Q: The target is the biotin carboxyl carrier protein of acetyl-CoA carboxylase from Clostridium, possibly just one domain of it.

Target sequence: MNYKEICEIIKTVSDSNLNFAEVKTADLYIKMEKGSVVRENKSVAFSTKEETEEKAISEEDSLECDKKCNEVPDEKDNIETINSPLVGTFYKAASPDSEPYVKIGAKVRRGDIVCIVEAMKLMNEIEAALDGEIIEILVEDGEMVEYNQPLFKIKKTV

Starting minibinder: GPNYLLLKPKGVPIEMDLKAFYRMIKIYKGEDKNASKEMILLSKMFFALLDKVSDGKGTKKDKKLLKLAAKEFEKAAKKAQ

Where do they meet?

A: The structures and binding effects are all predictions and may be mistaken. The binder's first strand pairs with the target strand around Phe20 to Lys24. Its first helix lies against target Met1, Glu5, Glu8, Ile9 and Thr12. Its second and third helices meet a patch that includes target Val87, Met120, Met144 and Tyr147.

Q: The first round edits the binder with Tyr4Gln, Tyr22Leu, Ile40Gln and Glu72Asp. What happens?

A: Predicted affinity decreases, and no reliable binding arrangement emerges. Originally, binder Tyr4 lies against target Glu22 and Lys24, while Tyr22 covers the target helix and hydrogen-bonds to its Glu8. Ile40 and Glu72 make little or no contact. Losing the rings may matter, but the new contacts are unknown. The starting sequence remains the working design.

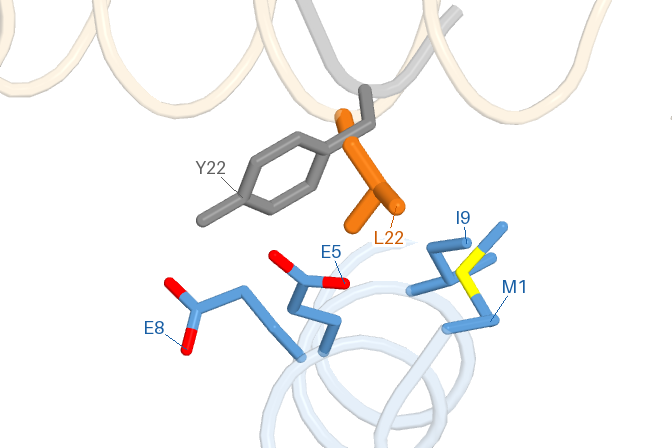
Tyr22Leu beside target Met1, Glu5, Glu8 and Ile9, with the old side chain gray, the new one orange and target residues blue. These views use one predicted model apiece and draw its polar contacts as dashes; a bond that most other predictions lack is treated as absent in the text.

Q: What about Leu7Phe, Lys8Phe, Lys26Ala and Ile40Leu?

A: Predicted affinity decreases, again without a trustworthy model of the complex, so these are dropped. Binder Leu7 normally rests against target Leu18 and Ala21, and Lys8 against target Phe20. Alanine cannot keep Lys26's salt bridge to target Glu8, and the new rings might crowd the strand, though neither explanation is tested alone.

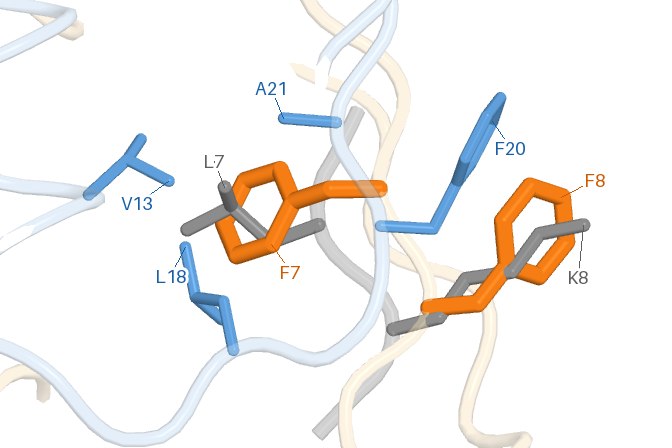
Leu7Phe and Lys8Phe near target Val13, Leu18, Phe20 and Ala21.

Q: And Lys8Arg, Leu42Asn, Asp55Ala and Ala70Arg?

A: Predicted affinity increases, and this becomes the working design. Binder Arg8 meets target Phe20 as lysine did, Asn42 gives up leucine's contact with target Met120, Ala55 still only grazes target Asn17, and Arg70 stays off the interface. Binder Met45 trades target Ala119 for Leu86. These contacts don't clearly explain the gain.

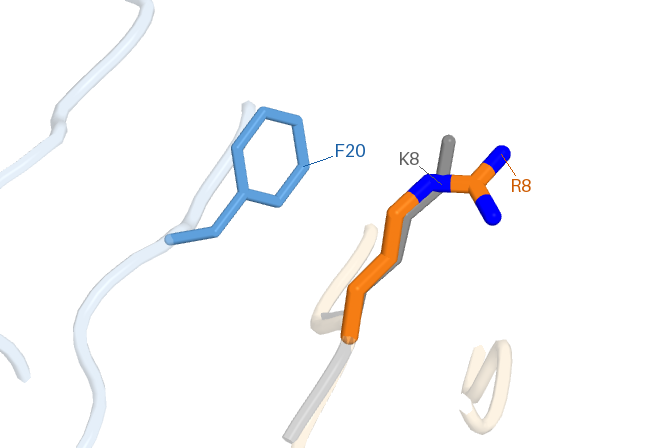
Lys8Arg beside target Phe20, with the old binder laid onto the new pose.

Q: What does Met45Asn do, in the second helix?

A: It brings a large increase in predicted affinity and is carried forward. Methionine offered nonpolar contact with target Leu86. Asparagine touches target Leu86, Val87 and Met120, and hydrogen-bonds to the Val87 backbone. Binder Glu38 also gains a salt bridge to target Lys121, and Leu49 reaches target Leu86. The shorter, polar side chain probably satisfies a backbone group while letting the helix settle against the patch.

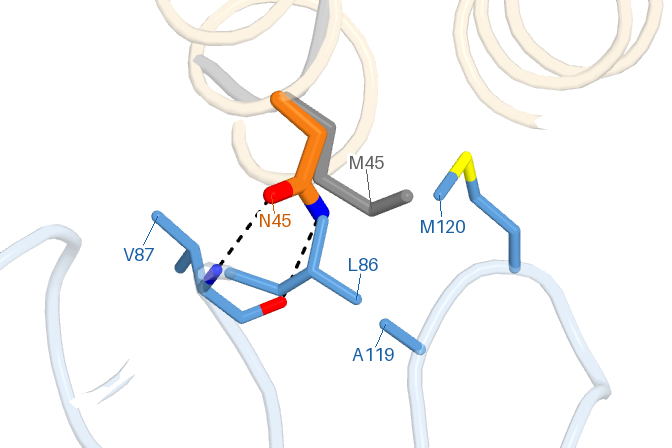
Met45Asn among target Leu86, Val87, Ala119 and Met120, with the old binder laid onto the new pose.

Q: How do Lys19Tyr, Phe47Thr, Leu65Ile and Leu68Trp fare?

A: Predicted affinity decreases sharply, so they are discarded. In the third helix, both leucines touched target Met120, and Leu68 also touched target Leu122. Neither replacement keeps those contacts, and binder Glu38 loses its salt bridge. Tyr19 still meets target Met1, while position 47 remains uninvolved. A poorer fit around target Met120 is a plausible cause.

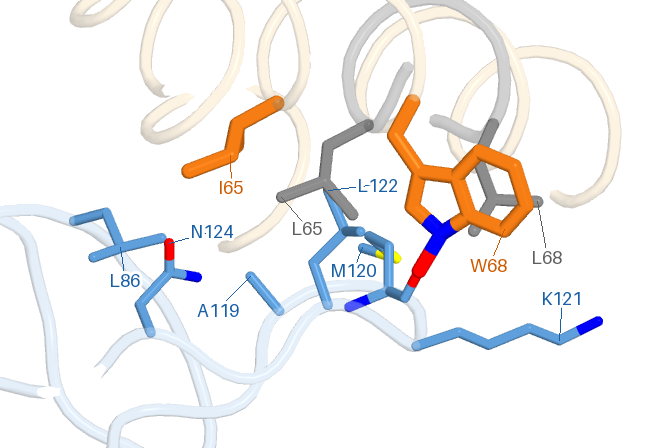
Leu68Trp and Leu65Ile near target Met120, Lys121 and Leu122.

Q: What comes of Tyr4Ser with Lys19Met?

A: Predicted affinity is about unchanged, and the working design stays. Binder Ser4 loses the ring's contacts with target Glu22 and Lys24 but keeps the backbone hydrogen bond to Lys24. Met19 touches target Met1 as lysine did. Strand pairing uses backbone atoms, which may make the ring dispensable.

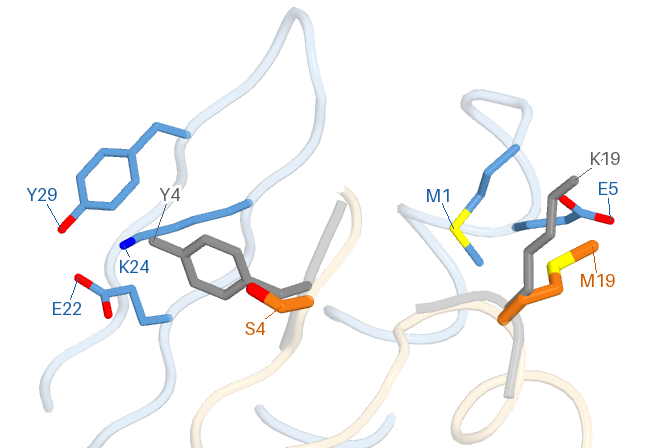
Tyr4Ser and Lys19Met with target Met1, Glu22 and Lys24.

Q: And Lys19Thr with Asn42Leu?

A: This pair decreases predicted affinity and is not kept. The short threonine only brushes target Met1, whereas the restored leucine regains fuller contact with target Met120. Either edit could be responsible, but the added hydrophobic contact does not bring a net gain.

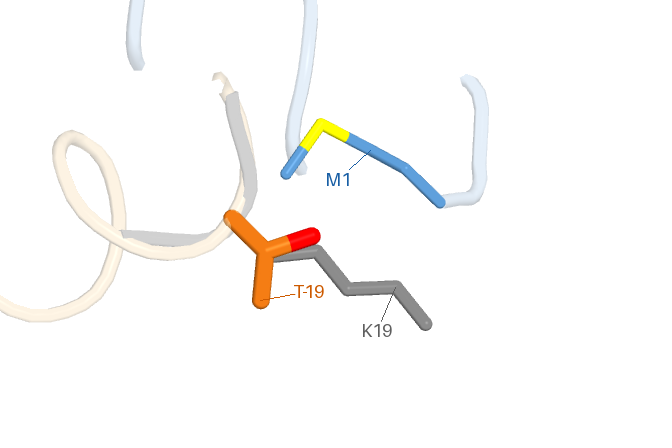
Lys19Thr beside target Met1.

Q: What about Tyr22Pro, in the first helix?

A: Predicted affinity decreases, so tyrosine stays. Its ring spans target Met1, Glu5, Glu8 and Ile9, while proline reaches only Ile9. Binder Lys26 also loses its salt bridge to target Glu8. Proline is smaller and lacks the backbone NH that helices use, so lost coverage and distortion may both contribute.

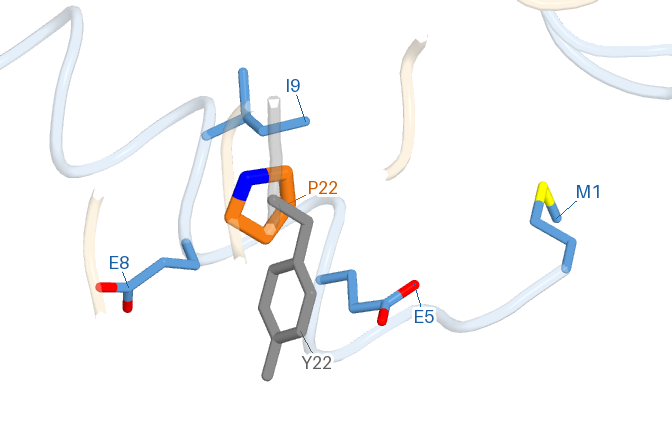
Tyr22Pro facing target Met1, Glu5, Glu8 and Ile9.

Q: What does Ala48Met do?

A: Predicted affinity holds roughly steady, and the edit is left out. Methionine keeps alanine's contact with target Tyr147 and adds target Leu86, but binder Asn45 loses its own contact with Leu86. The exchange may simply cancel out.

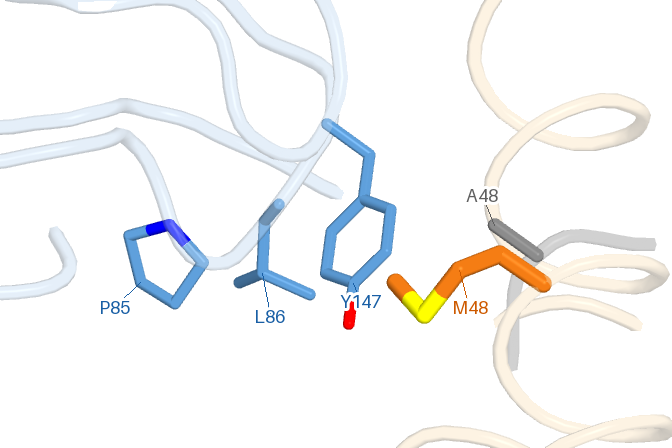
Ala48Met near target Pro85, Leu86 and Tyr147.

Q: And Leu41Met with Ala48Ile?

A: Predicted affinity increases, and both join the working design. Binder Met41 keeps leucine's contacts with target Val87 and Met144 and adds Ala119, while Ile48 still meets target Tyr147. Binder Leu49 now reaches target Met120, and Glu72 reaches target Lys121. Flexible methionine may fit this nonpolar patch better, though the credit belongs to the pair.

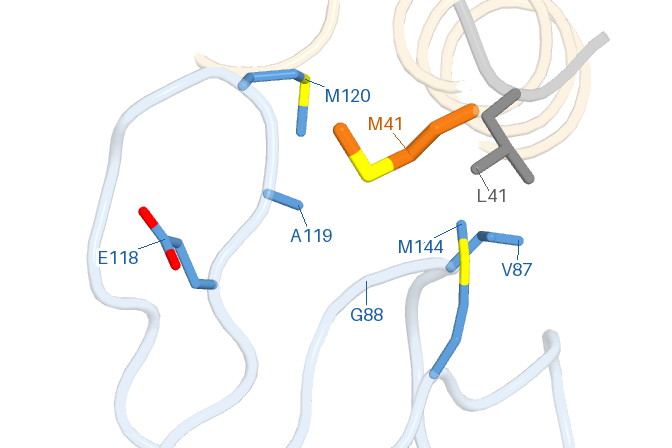
Leu41Met among target Val87, Ala119, Met120 and Met144.

Q: What follows from Arg8His and Tyr22Phe?

A: A decrease in predicted affinity, so neither is adopted. Binder His8 still meets target Phe20, and Phe22 covers the same target residues as tyrosine. Elsewhere, binder Met41 loses target Ala119. The contacts at the edited positions don't account for the result.

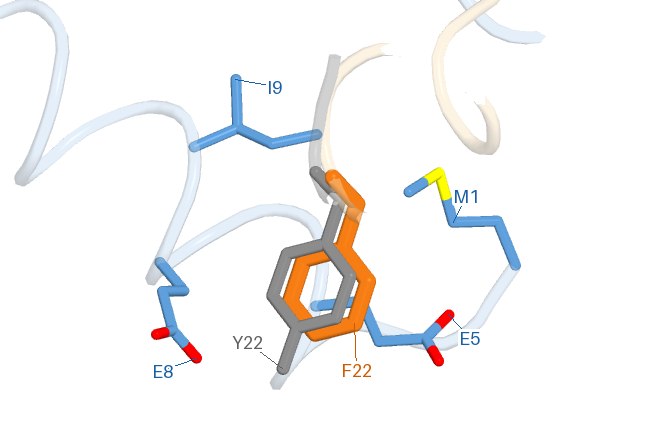
Tyr22Phe beside target Met1, Glu5, Glu8 and Ile9.

Q: What about Ile27Val?

A: Predicted affinity is essentially the same, and isoleucine stays. Neither side chain at this first-helix position consistently reaches the target. Binder Met41 loses target Ala119 here too, which suggests that this contact alone matters little.

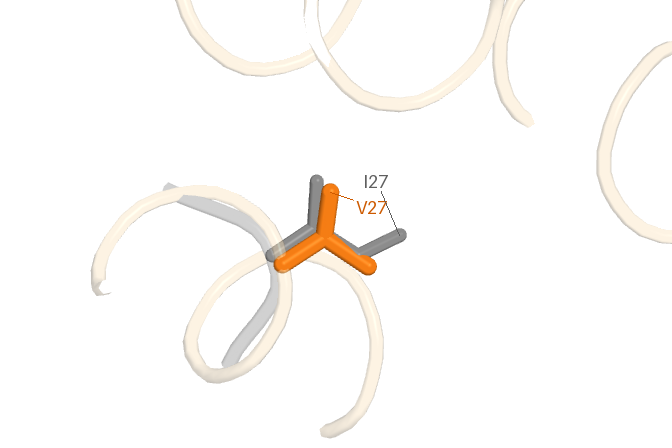
Ile27Val, with no target residue close enough to be drawn.

Q: How about Leu6Glu, Leu7Gln, Phe47Leu and Lys57Ala?

A: Predicted affinity decreases greatly, and the set is dropped. Binder Leu6 had rested against target Phe20 and paired with the target Glu22 backbone, while Leu7 met target Leu18 and Ala21. Their replacements lose all of this, the binder shifts, and its Tyr4 unpairs from target Lys24. Positions 47 and 57 had little contact to lose. Polar side chains likely suit this hydrophobic stretch poorly.

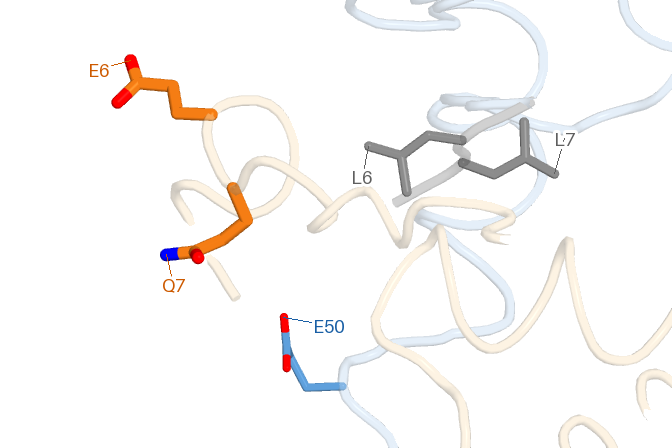
Leu6Glu and Leu7Gln with target Glu50, the old binder laid onto the new pose.

Q: And Phe21Asn, Leu49Ile, Lys57Asp and Leu68His?

A: Predicted affinity decreases, leaving the working design as it is. Binder Asn21 only skims target Ile9, which phenylalanine covered. His68 keeps target Leu122 but swaps nonpolar contact with target Met120 for a hydrogen bond to its backbone. Ile49 retains leucine's contacts, and position 57 has none. Reduced hydrophobic burial may outweigh the new bond.

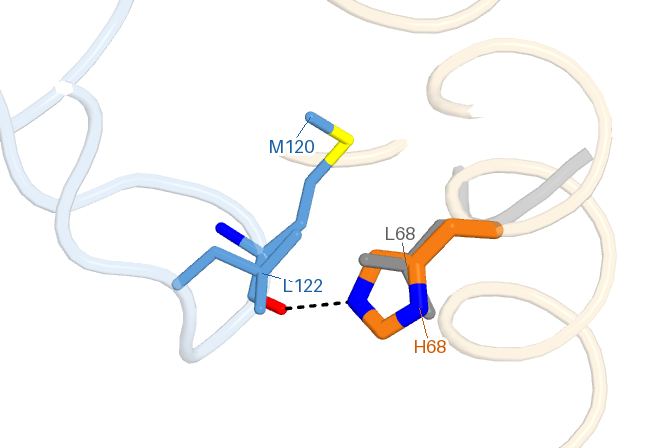
Leu68His beside target Met120 and Leu122.

Q: What does Tyr4Arg do?

A: It leaves predicted affinity about level and is not retained. Like serine, arginine gives up the side-chain contacts with target Glu22 and Lys24 while preserving the backbone bond to Lys24. This supports the idea that the backbone does the work here.

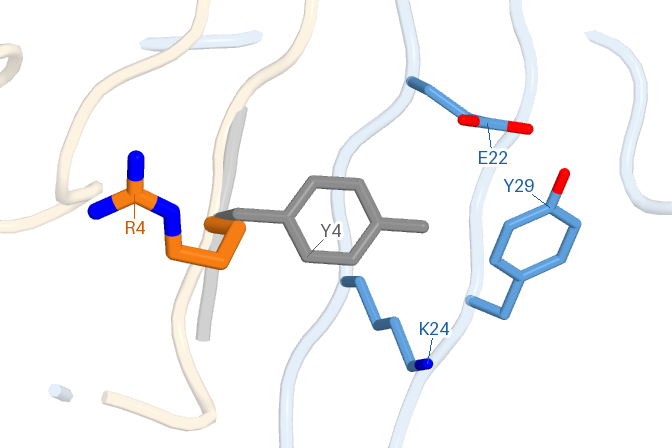
Tyr4Arg near target Glu22, Lys24 and Tyr29.

Q: What about Pro2Glu, Leu5Phe, Lys19Glu and Ile48Thr?

A: There is a large decrease in predicted affinity, so none is kept. Binder Phe5 makes fuller contact than leucine did, against target Ile9, Val13, Ala21 and Val23, but binder Pro9 and Ser54 both lose target Leu18. Glu2 remains marginal, Glu19 keeps target Met1, and Thr48 keeps target Tyr147. The ring may act as a wedge, or Glu19 may be repelled by the acidic target helix; the cause is unresolved.

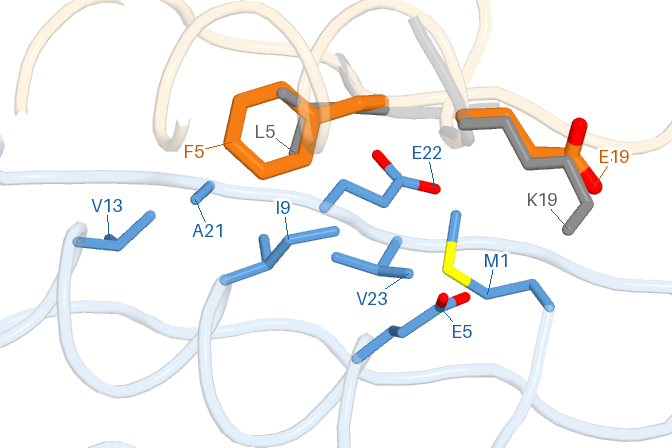
Leu5Phe and Lys19Glu with target Met1, Glu5, Ile9, Val13, Ala21 and Val23.

Q: And Leu5Ser with Ser54Asp?

A: Predicted affinity decreases steeply, and both are dropped. Binder Ser5 loses leucine's light contact with target Ile9, Glu22 and Val23, and Asp54 loses serine's with target Asn17 and Leu18. The binder moves, breaking its backbone bond to target Lys24. Leu5 may support the strand, or aspartate's charge may be unwelcome at that spot.

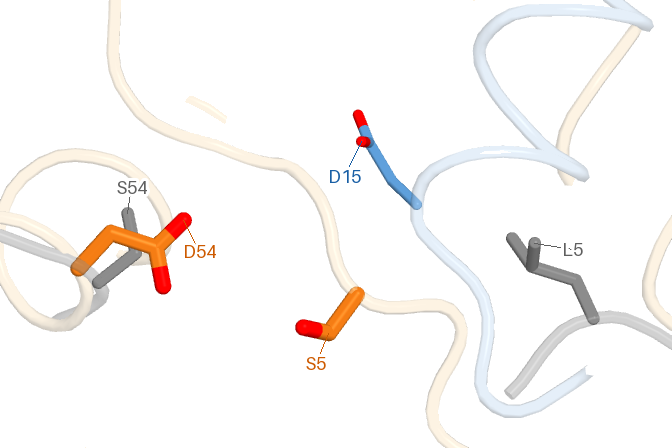
Leu5Ser and Ser54Asp with target Asp15, the old binder laid onto the new pose.

Q: Which design comes out best overall?

A: The one carrying Lys8Arg, Leu41Met, Leu42Asn, Met45Asn, Ala48Ile, Asp55Ala and Ala70Arg. Its predicted affinity is far above the start's, and its interface is modelled with confidence.

Final sequence: GPNYLLLRPKGVPIEMDLKAFYRMIKIYKGEDKNASKEMIMNSKNFFILLDKVSAGKGTKKDKKLLKLARKEFEKAAKKAQ

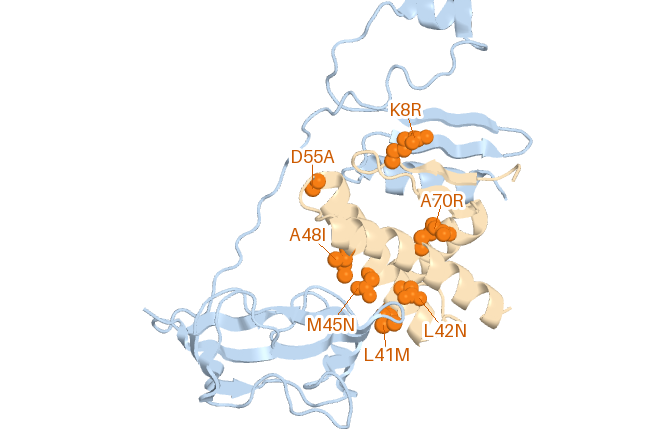
The whole final complex, with the target pale blue, the binder pale orange and side chains that differ from the start as orange spheres.

Q: What does this target want from a binder?

A: Most clearly, the predictions favor asparagine at binder position 45, hydrogen-bonding to the target Val87 backbone. Around it they favor nonpolar side chains: Met41 and Ile48 toward target Met144 and Tyr147, and Leu49, Leu65 and Leu68 around target Met120. Binder Glu38 and Lys44 add salt bridges to target Lys121 and Glu146.

Along the strand, they favor intact backbone pairing with target Glu22 and Lys24, with leucines at binder positions 5 to 7, while position 4 tolerates quite different side chains. Against the target helix, they favor binder Tyr22 and Phe21 over target Ile9, with Lys26 and Lys29 beside target Glu8.

They argue against proline at binder position 22. Less certainly, because these edits come in groups, they discourage polar or bulky replacements for the strand leucines, aspartate at 54, and tryptophan or histidine at 68. Extra contacts alone do not guarantee higher predicted affinity.